# Antibody Fv design against a Rhizobium MalT-like TPR protein

Target, a MalT-like TPR region domain-containing protein from an unclassified Rhizobium: MLAIASELAEAELWTLTALDYIAANGVSHGWTAMLHYNLGWTYYESGLYDQALICFRKDEKFQSVYGDSQTLKISRYAVVKTLRAMHNLNEAITLGRRVVEDAETAGDKAPFVCEELAECYATVGDYDMAAEFAARAYEVLSGNPVFVRDESERLAKLATLRRFIQPLDHCCLLPPAS

Starting Fv, with heavy (HC) and light (LC) chains each numbered sequentially: VH: QVQLVQSGAEVKKPGASVKVSCKASGYNFTHYFMHWVRQAPGQGLEYMGWINRPLFIENYAQKFQGRVTMTRDTSISTVYMEVRRLRSDDTAVYYCATGPLSDDVWGQGTLVTVSS VL: DIVMTQSPSSLSASVGDRVTITCRASQNIGNDLHWYQHEPGKAPKLLIYAANRLHGGVTSRFSGSGSGTDFTLTISTLQPEDFATYYCLQNFNSIWTFGGGTKVDIK

The two are predicted to dock like this:
Amino acid sequence: MLAIASELAEAELWTLTALDYIAANGVSHGWTAMLHYNLGWTYYESGLYDQALICFRKDEKFQSVYGDSQTLKISRYAVVKTLRAMHNLNEAITLGRRVVEDAETAGDKAPFVCEELAECYATVGDYDMAAEFAARAYEVLSGNPVFVRDESERLAKLATLRRFIQPLDHCCLLPPAS
Amino acid sequence: QVQLVQSGAEVKKPGASVKVSCKASGYNFTHYFMHWVRQAPGQGLEYMGWINRPLFIENYAQKFQGRVTMTRDTSISTVYMEVRRLRSDDTAVYYCATGPLSDDVWGQGTLVTVSS
Amino acid sequence: DIVMTQSPSSLSASVGDRVTITCRASQNIGNDLHWYQHEPGKAPKLLIYAANRLHGGVTSRFSGSGSGTDFTLTISTLQPEDFATYYCLQNFNSIWTFGGGTKVDIK
Repeated sequence: MLAIASELAEAELWTLTALDYIAANGVSHGWTAMLHYNLGWTYYESGLYDQALICFRKDEKFQSVYGDSQTLKISRYAVVKTLRAMHNLNEAITLGRRVVEDAETAGDKAPFVCEELAECYATVGDYDMAAEFAARAYEVLSGNPVFVRDESERLAKLATLRRFIQPLDHCCLLPPAS
Repeated sequence: QVQLVQSGAEVKKPGASVKVSCKASGYNFTHYFMHWVRQAPGQGLEYMGWINRPLFIENYAQKFQGRVTMTRDTSISTVYMEVRRLRSDDTAVYYCATGPLSDDVWGQGTLVTVSS
Repeated sequence: DIVMTQSPSSLSASVGDRVTITCRASQNIGNDLHWYQHEPGKAPKLLIYAANRLHGGVTSRFSGSGSGTDFTLTISTLQPEDFATYYCLQNFNSIWTFGGGTKVDIK
């Protein structure tokens, strides 16, 4: 567990020192991945998204070789979320779509990556795709009682986005007053 | 300071369920793993599994698969661990923990006693 | 699951003794091995992480060695506060396992 922004330098120093030690003294799969994951969130919470991304990509690389399906999902979500926070929307969409595609072959709906994709597409103005992925996320998350109780604002935003269509202010094909 | 505070001791009959709470404070609970460990009287430490909040994912040690459920309530920064179909050998002190990193924070433990 | 075999299960020692505890993993776990101290009525306390790295605030009387499958915890000069039970823990994969524990008692 790593401290918030006010303790960033201390958390960073101890974590990097541990990682350097592990690299020098042999392979440590669990500790290396956990340290990068935790430091990544510490950077993310501090708004240092480029440093967060470096950490989360190291965790993702580790999980793709040594992890299981659950730990890989967690790591890939963190990368997509950070890419969106950085406004690197093309990469976020590319990776997010790959994650959703891979998850579907295993019967997993990947609702949280769908949520990130909906936000990405809305930001770039592709409202049809935003609505599609928001609907996919909403279908799963609206049925999760913990999410409904705890994340009502996120759920409401998904409900809005899933109904989103081309902005009505462009309506060459629509009557002005009907 | 990071702190984990668990619910109080419980006495249950065989066949019942128990739900232990673990309230986190002093950090952003939502991004990190929470681990559960137990110790039966006269026995060693036994790892039960983990819960991860961002994706609502849980994973359990094989022994506990199908009987243990971990859930969360983010609005009060709390993780729950439930054991169903209790047996006398489920009598133990149950701990939540952040994991063996630089902080390694543990709850104070919750004694669950299963007796007929 | 990765099985951790810890020995001895118990030992008796005097203040000032050198104590050695071993842990063997059922497969190569690199240095994903950690040592905990557990006193009755308290939560477990991390002593050593990544096989031989001292956790912050832990006295240098404690040391760890080994990698792969064979690991050792050493207490160089046993003190009264060191009478406790010690556990190794592997986190090589996402489901962790503890060793069976070593109880260190007053001789």

All structures and outcomes here are model predictions, untested by experiment.

## HC CDR2 and the LC loops

Round 1 changed HC N to G at position 52 and R to H at position 53. Of the two designs, the starting one was by far the better predicted binder. N52 had hydrogen-bonded to target Y37, and R53 had formed a salt bridge with target E151. The variant could not be docked reliably, so their loss is only a possible cause.

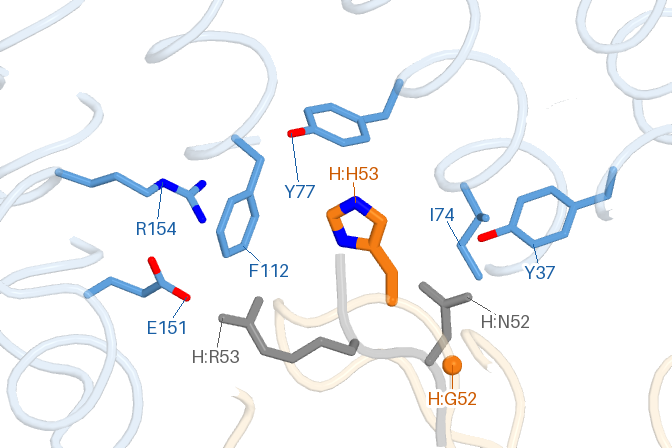
HC N52G and R53H laid onto the earlier pose near target Y37 and E151, with old side chains gray, new ones orange and target residues blue. Throughout, dashed lines are the polar contacts of just the one model drawn; the text goes by what most predictions agree on, which may be fewer bonds.

Round 2 changed HC P to Y at position 54 and I to V at position 57. The predicted grip was much looser. V57 kept the same partners, while Y54 reached beyond target Y77 to W41 and K81. The pose shifted and HC N28 and H31 lost hydrogen bonds, suggesting that the large ring fitted poorly.

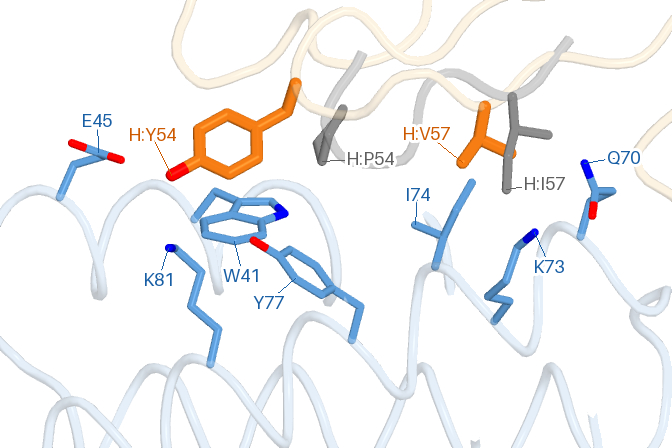
HC P54Y and I57V near target W41, Q70, I74, Y77 and K81.

Round 3 changed LC R to P at position 53 and S to G at position 94. With these introduced, binding was expected to stay about the same. P53 still lay against target Y21. The hydrogen bond from S94 to target D68 disappeared and so seemed dispensable.

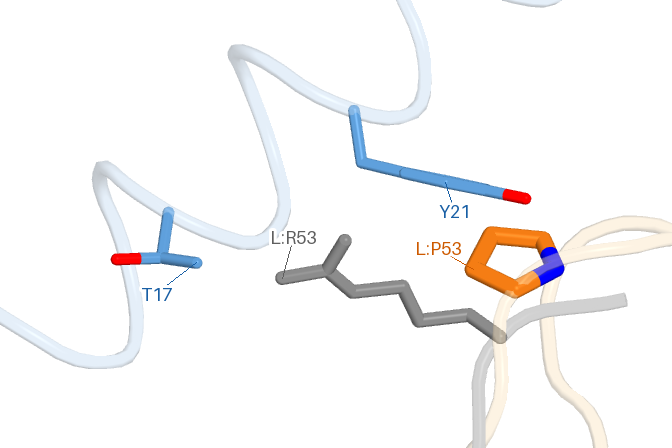
LC R53P beside target T17 and Y21.

Round 4 changed HC F to G at position 56 and D to N at position 103. In the model, the pair appeared highly detrimental. Position 103 only grazed the target either way, but F56 had nestled against target F112, V146 and F147. Glycine left that hydrophobic patch uncovered, the likelier cause, and the pose moved.

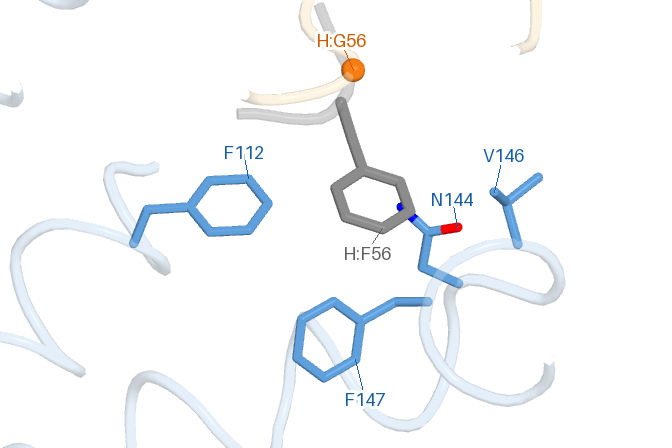
HC F56G near target F112, V146 and F147.

Round 5 changed HC F to V at position 56 and S to N at position 102. Introducing them sharply decreased predicted affinity. No dependable pose emerged, but S102 had been peripheral, and valine may have been too short to replace the ring.

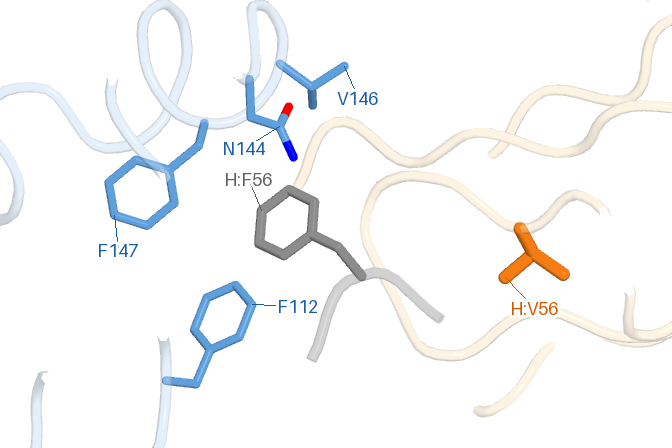
HC F56V laid onto the earlier pose near target F112, V146 and F147.

## HC CDR3 and the surrounding loops

Round 6 changed HC G to L at position 99 and LC R to F at position 53. The variant was the better predicted binder and became the working design. Where glycine had made no lasting contact, L99 met target M34, and its backbone hydrogen-bonded to target N38. F53 extended from target Y21 to I22 and N25. Added nonpolar packing plausibly helped, although the pose also shifted.

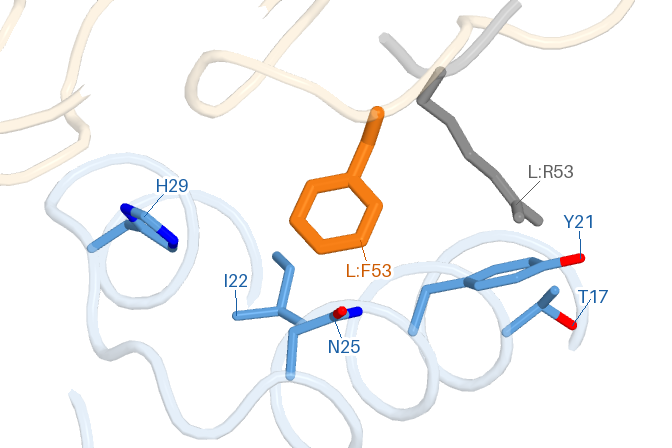
LC R53F near target Y21, I22 and N25.

Round 7 changed HC L to S at position 55, HC D to V at position 104 and LC W to F at position 96. The computed grip loosened. Small, polar S55 gave up most of leucine's packing against target K73, I74, Y77 and F112, and F96 lost tryptophan's contact with target M34. Either could have mattered, while position 104 stayed out of contact.

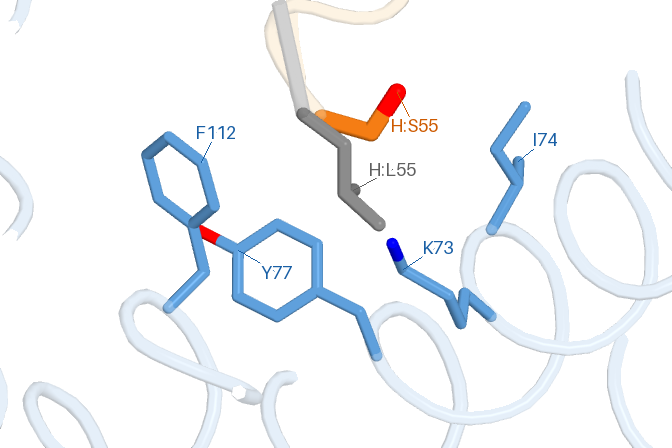
HC L55S near target K73, I74, Y77 and F112.

Round 8 changed HC Y to T at position 32 and P to Q at position 100. Binding was expected to weaken. Y32 had rested on target N38 and W41 and hydrogen-bonded to T42, whereas threonine only brushed N38. Q100 also lacked the backbone hydrogen bond that P100 had made to that residue.

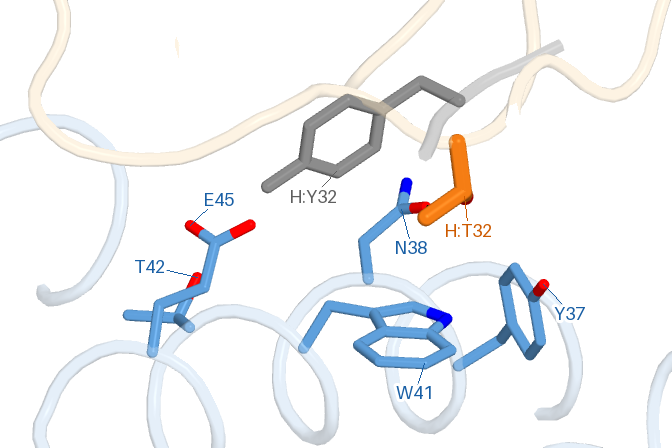
HC Y32T near target N38, W41 and T42.

Round 9 changed HC Y to W at position 32, L to G at position 99 and D to E at position 104. Together they appeared inconsequential for modelled binding. W32 kept target W41 but lost N38 and T42, and neither G99 nor E104 engaged the target. An aromatic ring at 32 may have sufficed, and L99 seemed less important than its contacts had implied.

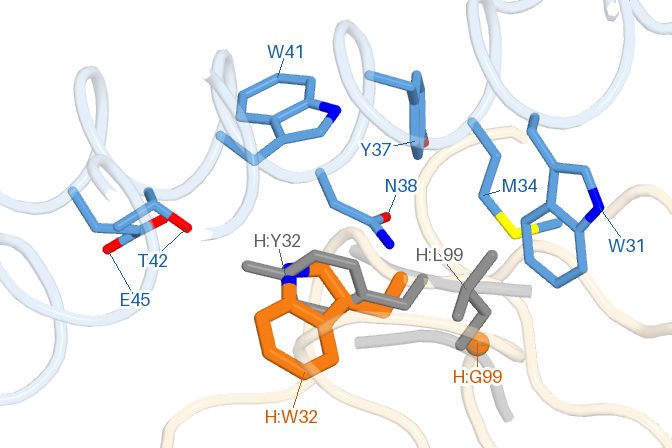
HC Y32W and L99G near target M34, N38, W41 and T42.

## HC CDR1, HC CDR2 and LC CDR3

Round 10 changed HC H to G at position 31, HC N to D at position 52 and LC F to Y at position 92. Predicted affinity fell steeply. D52 preserved the contacts with target Y37 and I74, but G31 lost histidine's hold on target Y37, W41 and E45, and Y92 left target Y66. Those losses, or the new charge at 52, could have been responsible.

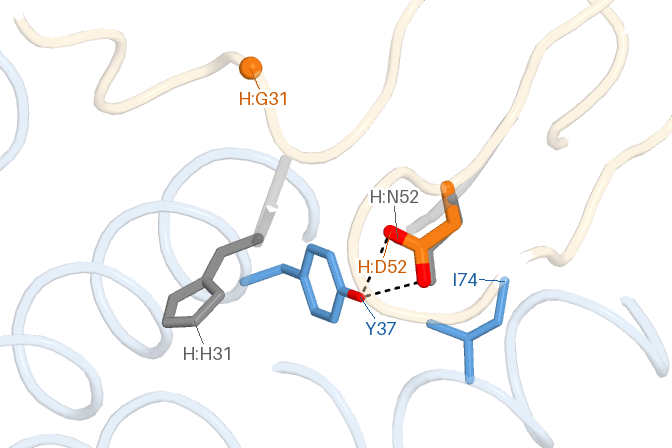
HC H31G and N52D near target Y37 and I74, with the old binder laid onto the new pose.

Round 11 changed HC N to R at position 28, N to Y at position 52 and F to T at position 56. The working design remained much the better predicted binder. R28 lost the hydrogen bond to target E45 despite its complementary charge, while Y52 still bonded to target Y37. T56 let go of the hydrophobic patch. Every replacement of F56 had accompanied a large drop, though none was tried alone.

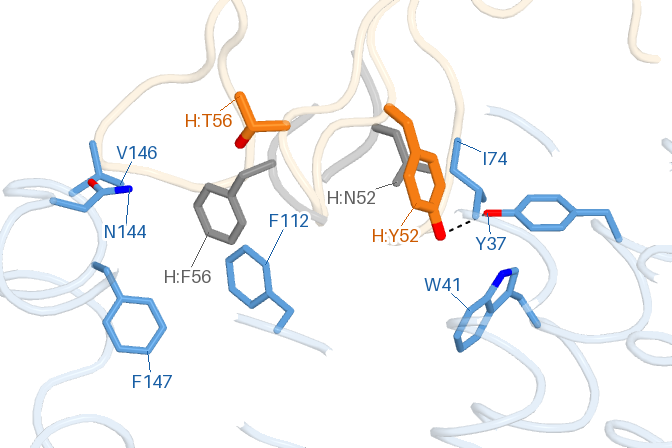
HC N52Y and F56T near target Y37, I74, F112, V146 and F147.

Round 12 changed HC P to A at position 54 and LC N to T at position 91. The predicted grip tightened, and both mutations were carried forward. The contacts did not explain why: position 54 stayed marginal, T91 touched target W31 more lightly than asparagine had, and HC H31 lost target E45.

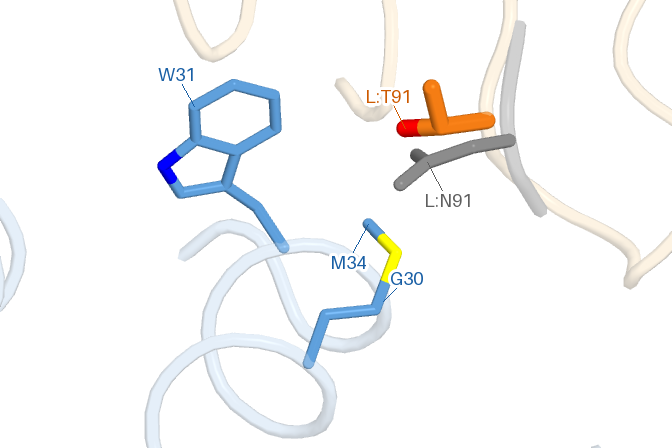
LC N91T near target G30, W31 and M34.

Round 13 changed HC N to H at position 52, HC E to T at position 58 and LC F to L at position 92. Binding was expected to improve, and this became the working design. H52 kept the hydrogen bond to target Y37 and the packing on I74, while position 58 remained out of contact. L92 reached target Y66, which F92 had by then left, a plausible but unisolated gain.

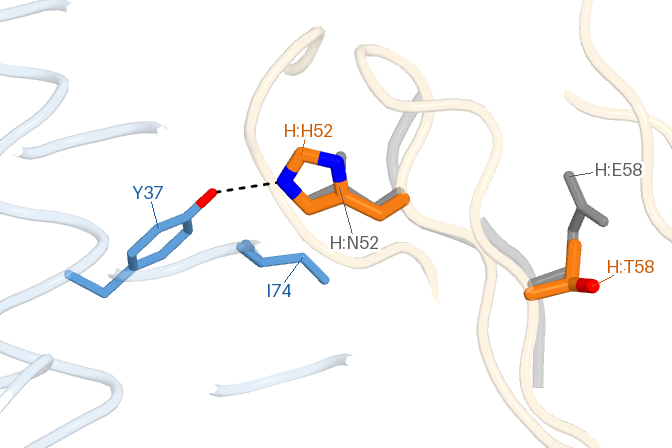
HC N52H and E58T near target Y37 and I74.

## The packing around HC L55

Round 14 changed HC L to Q at position 55 and LC F to I at position 53. The pair appeared neutral in the model and was not kept. Q55 lost target I74 but still met Y77 and F112, perhaps because glutamine has the length that serine lacked. I53 retained target Y21 and I22, losing only N25.

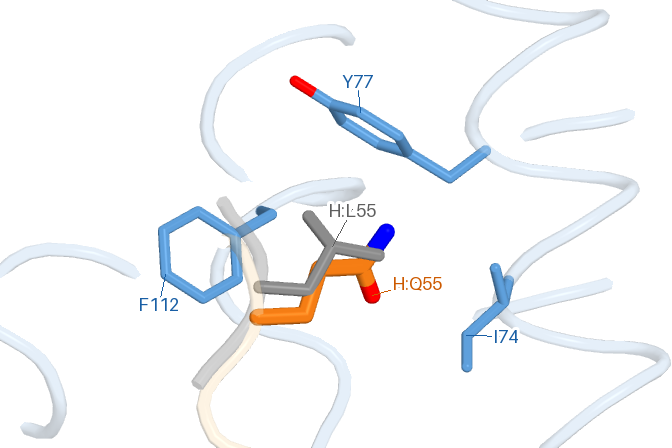
HC L55Q near target I74, Y77 and F112.

Round 15 changed HC L to I at position 55, HC L to V at position 101 and LC H to T at position 34. Introducing them greatly decreased predicted affinity. I55 kept leucine's partners, and V101 added target A11 and T15 to its contact with N38. T34, however, nearly lost target W31, and HC Y32 came off target W41. Weaker packing on these tryptophans may have outweighed the additions.

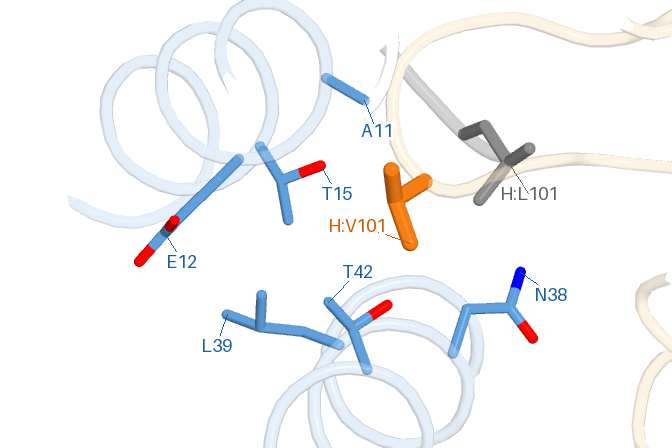
HC L101V near target A11, T15 and N38.

## The interface as a whole

The best design came from round 13 and was predicted to bind far better than the start, with a confidently modelled interface. It carried HC H52, A54, T58 and L99, and LC F53, T91 and L92.

Its sequence: VH: QVQLVQSGAEVKKPGASVKVSCKASGYNFTHYFMHWVRQAPGQGLEYMGWIHRALFITNYAQKFQGRVTMTRDTSISTVYMEVRRLRSDDTAVYYCATLPLSDDVWGQGTLVTVSS VL: DIVMTQSPSSLSASVGDRVTITCRASQNIGNDLHWYQHEPGKAPKLLIYAANFLHGGVTSRFSGSGSGTDFTLTISTLQPEDFATYYCLQTLNSIWTFGGGTKVDIK

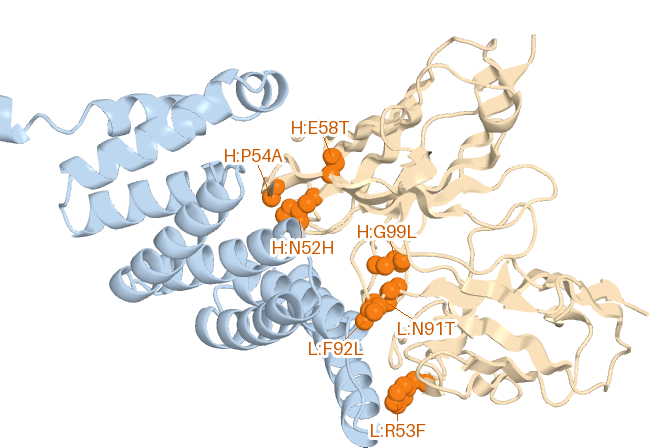
The final complex, with the target pale blue, the binder pale orange and side chains that differ from the start as orange spheres.

Mutations always came in groups, so preferences at single positions remain inferences. Most consistently, the predictions favored keeping HC F56 against target F112, V146 and F147. Beside it, they favored leucine or glutamine at HC 55 for target Y77 and F112, and a small residue at HC 54. HC H52 suited target Y37 and I74, although its hydrogen bond alone did not guarantee a good result.

They also favored HC H31 and an aromatic HC 32 against target W41, with HC P100 by target N38. On the LC, they favored phenylalanine or isoleucine at 53 over target Y21 and I22, H34 against target W31, W96 against target M34, and L92 against target Y66.

The changes to avoid were shrinking HC 31, 32, 55, 56 or LC 34, and adding bulk at HC 54. The polar contacts with target D68 and E45 could be given up without an evident predicted cost.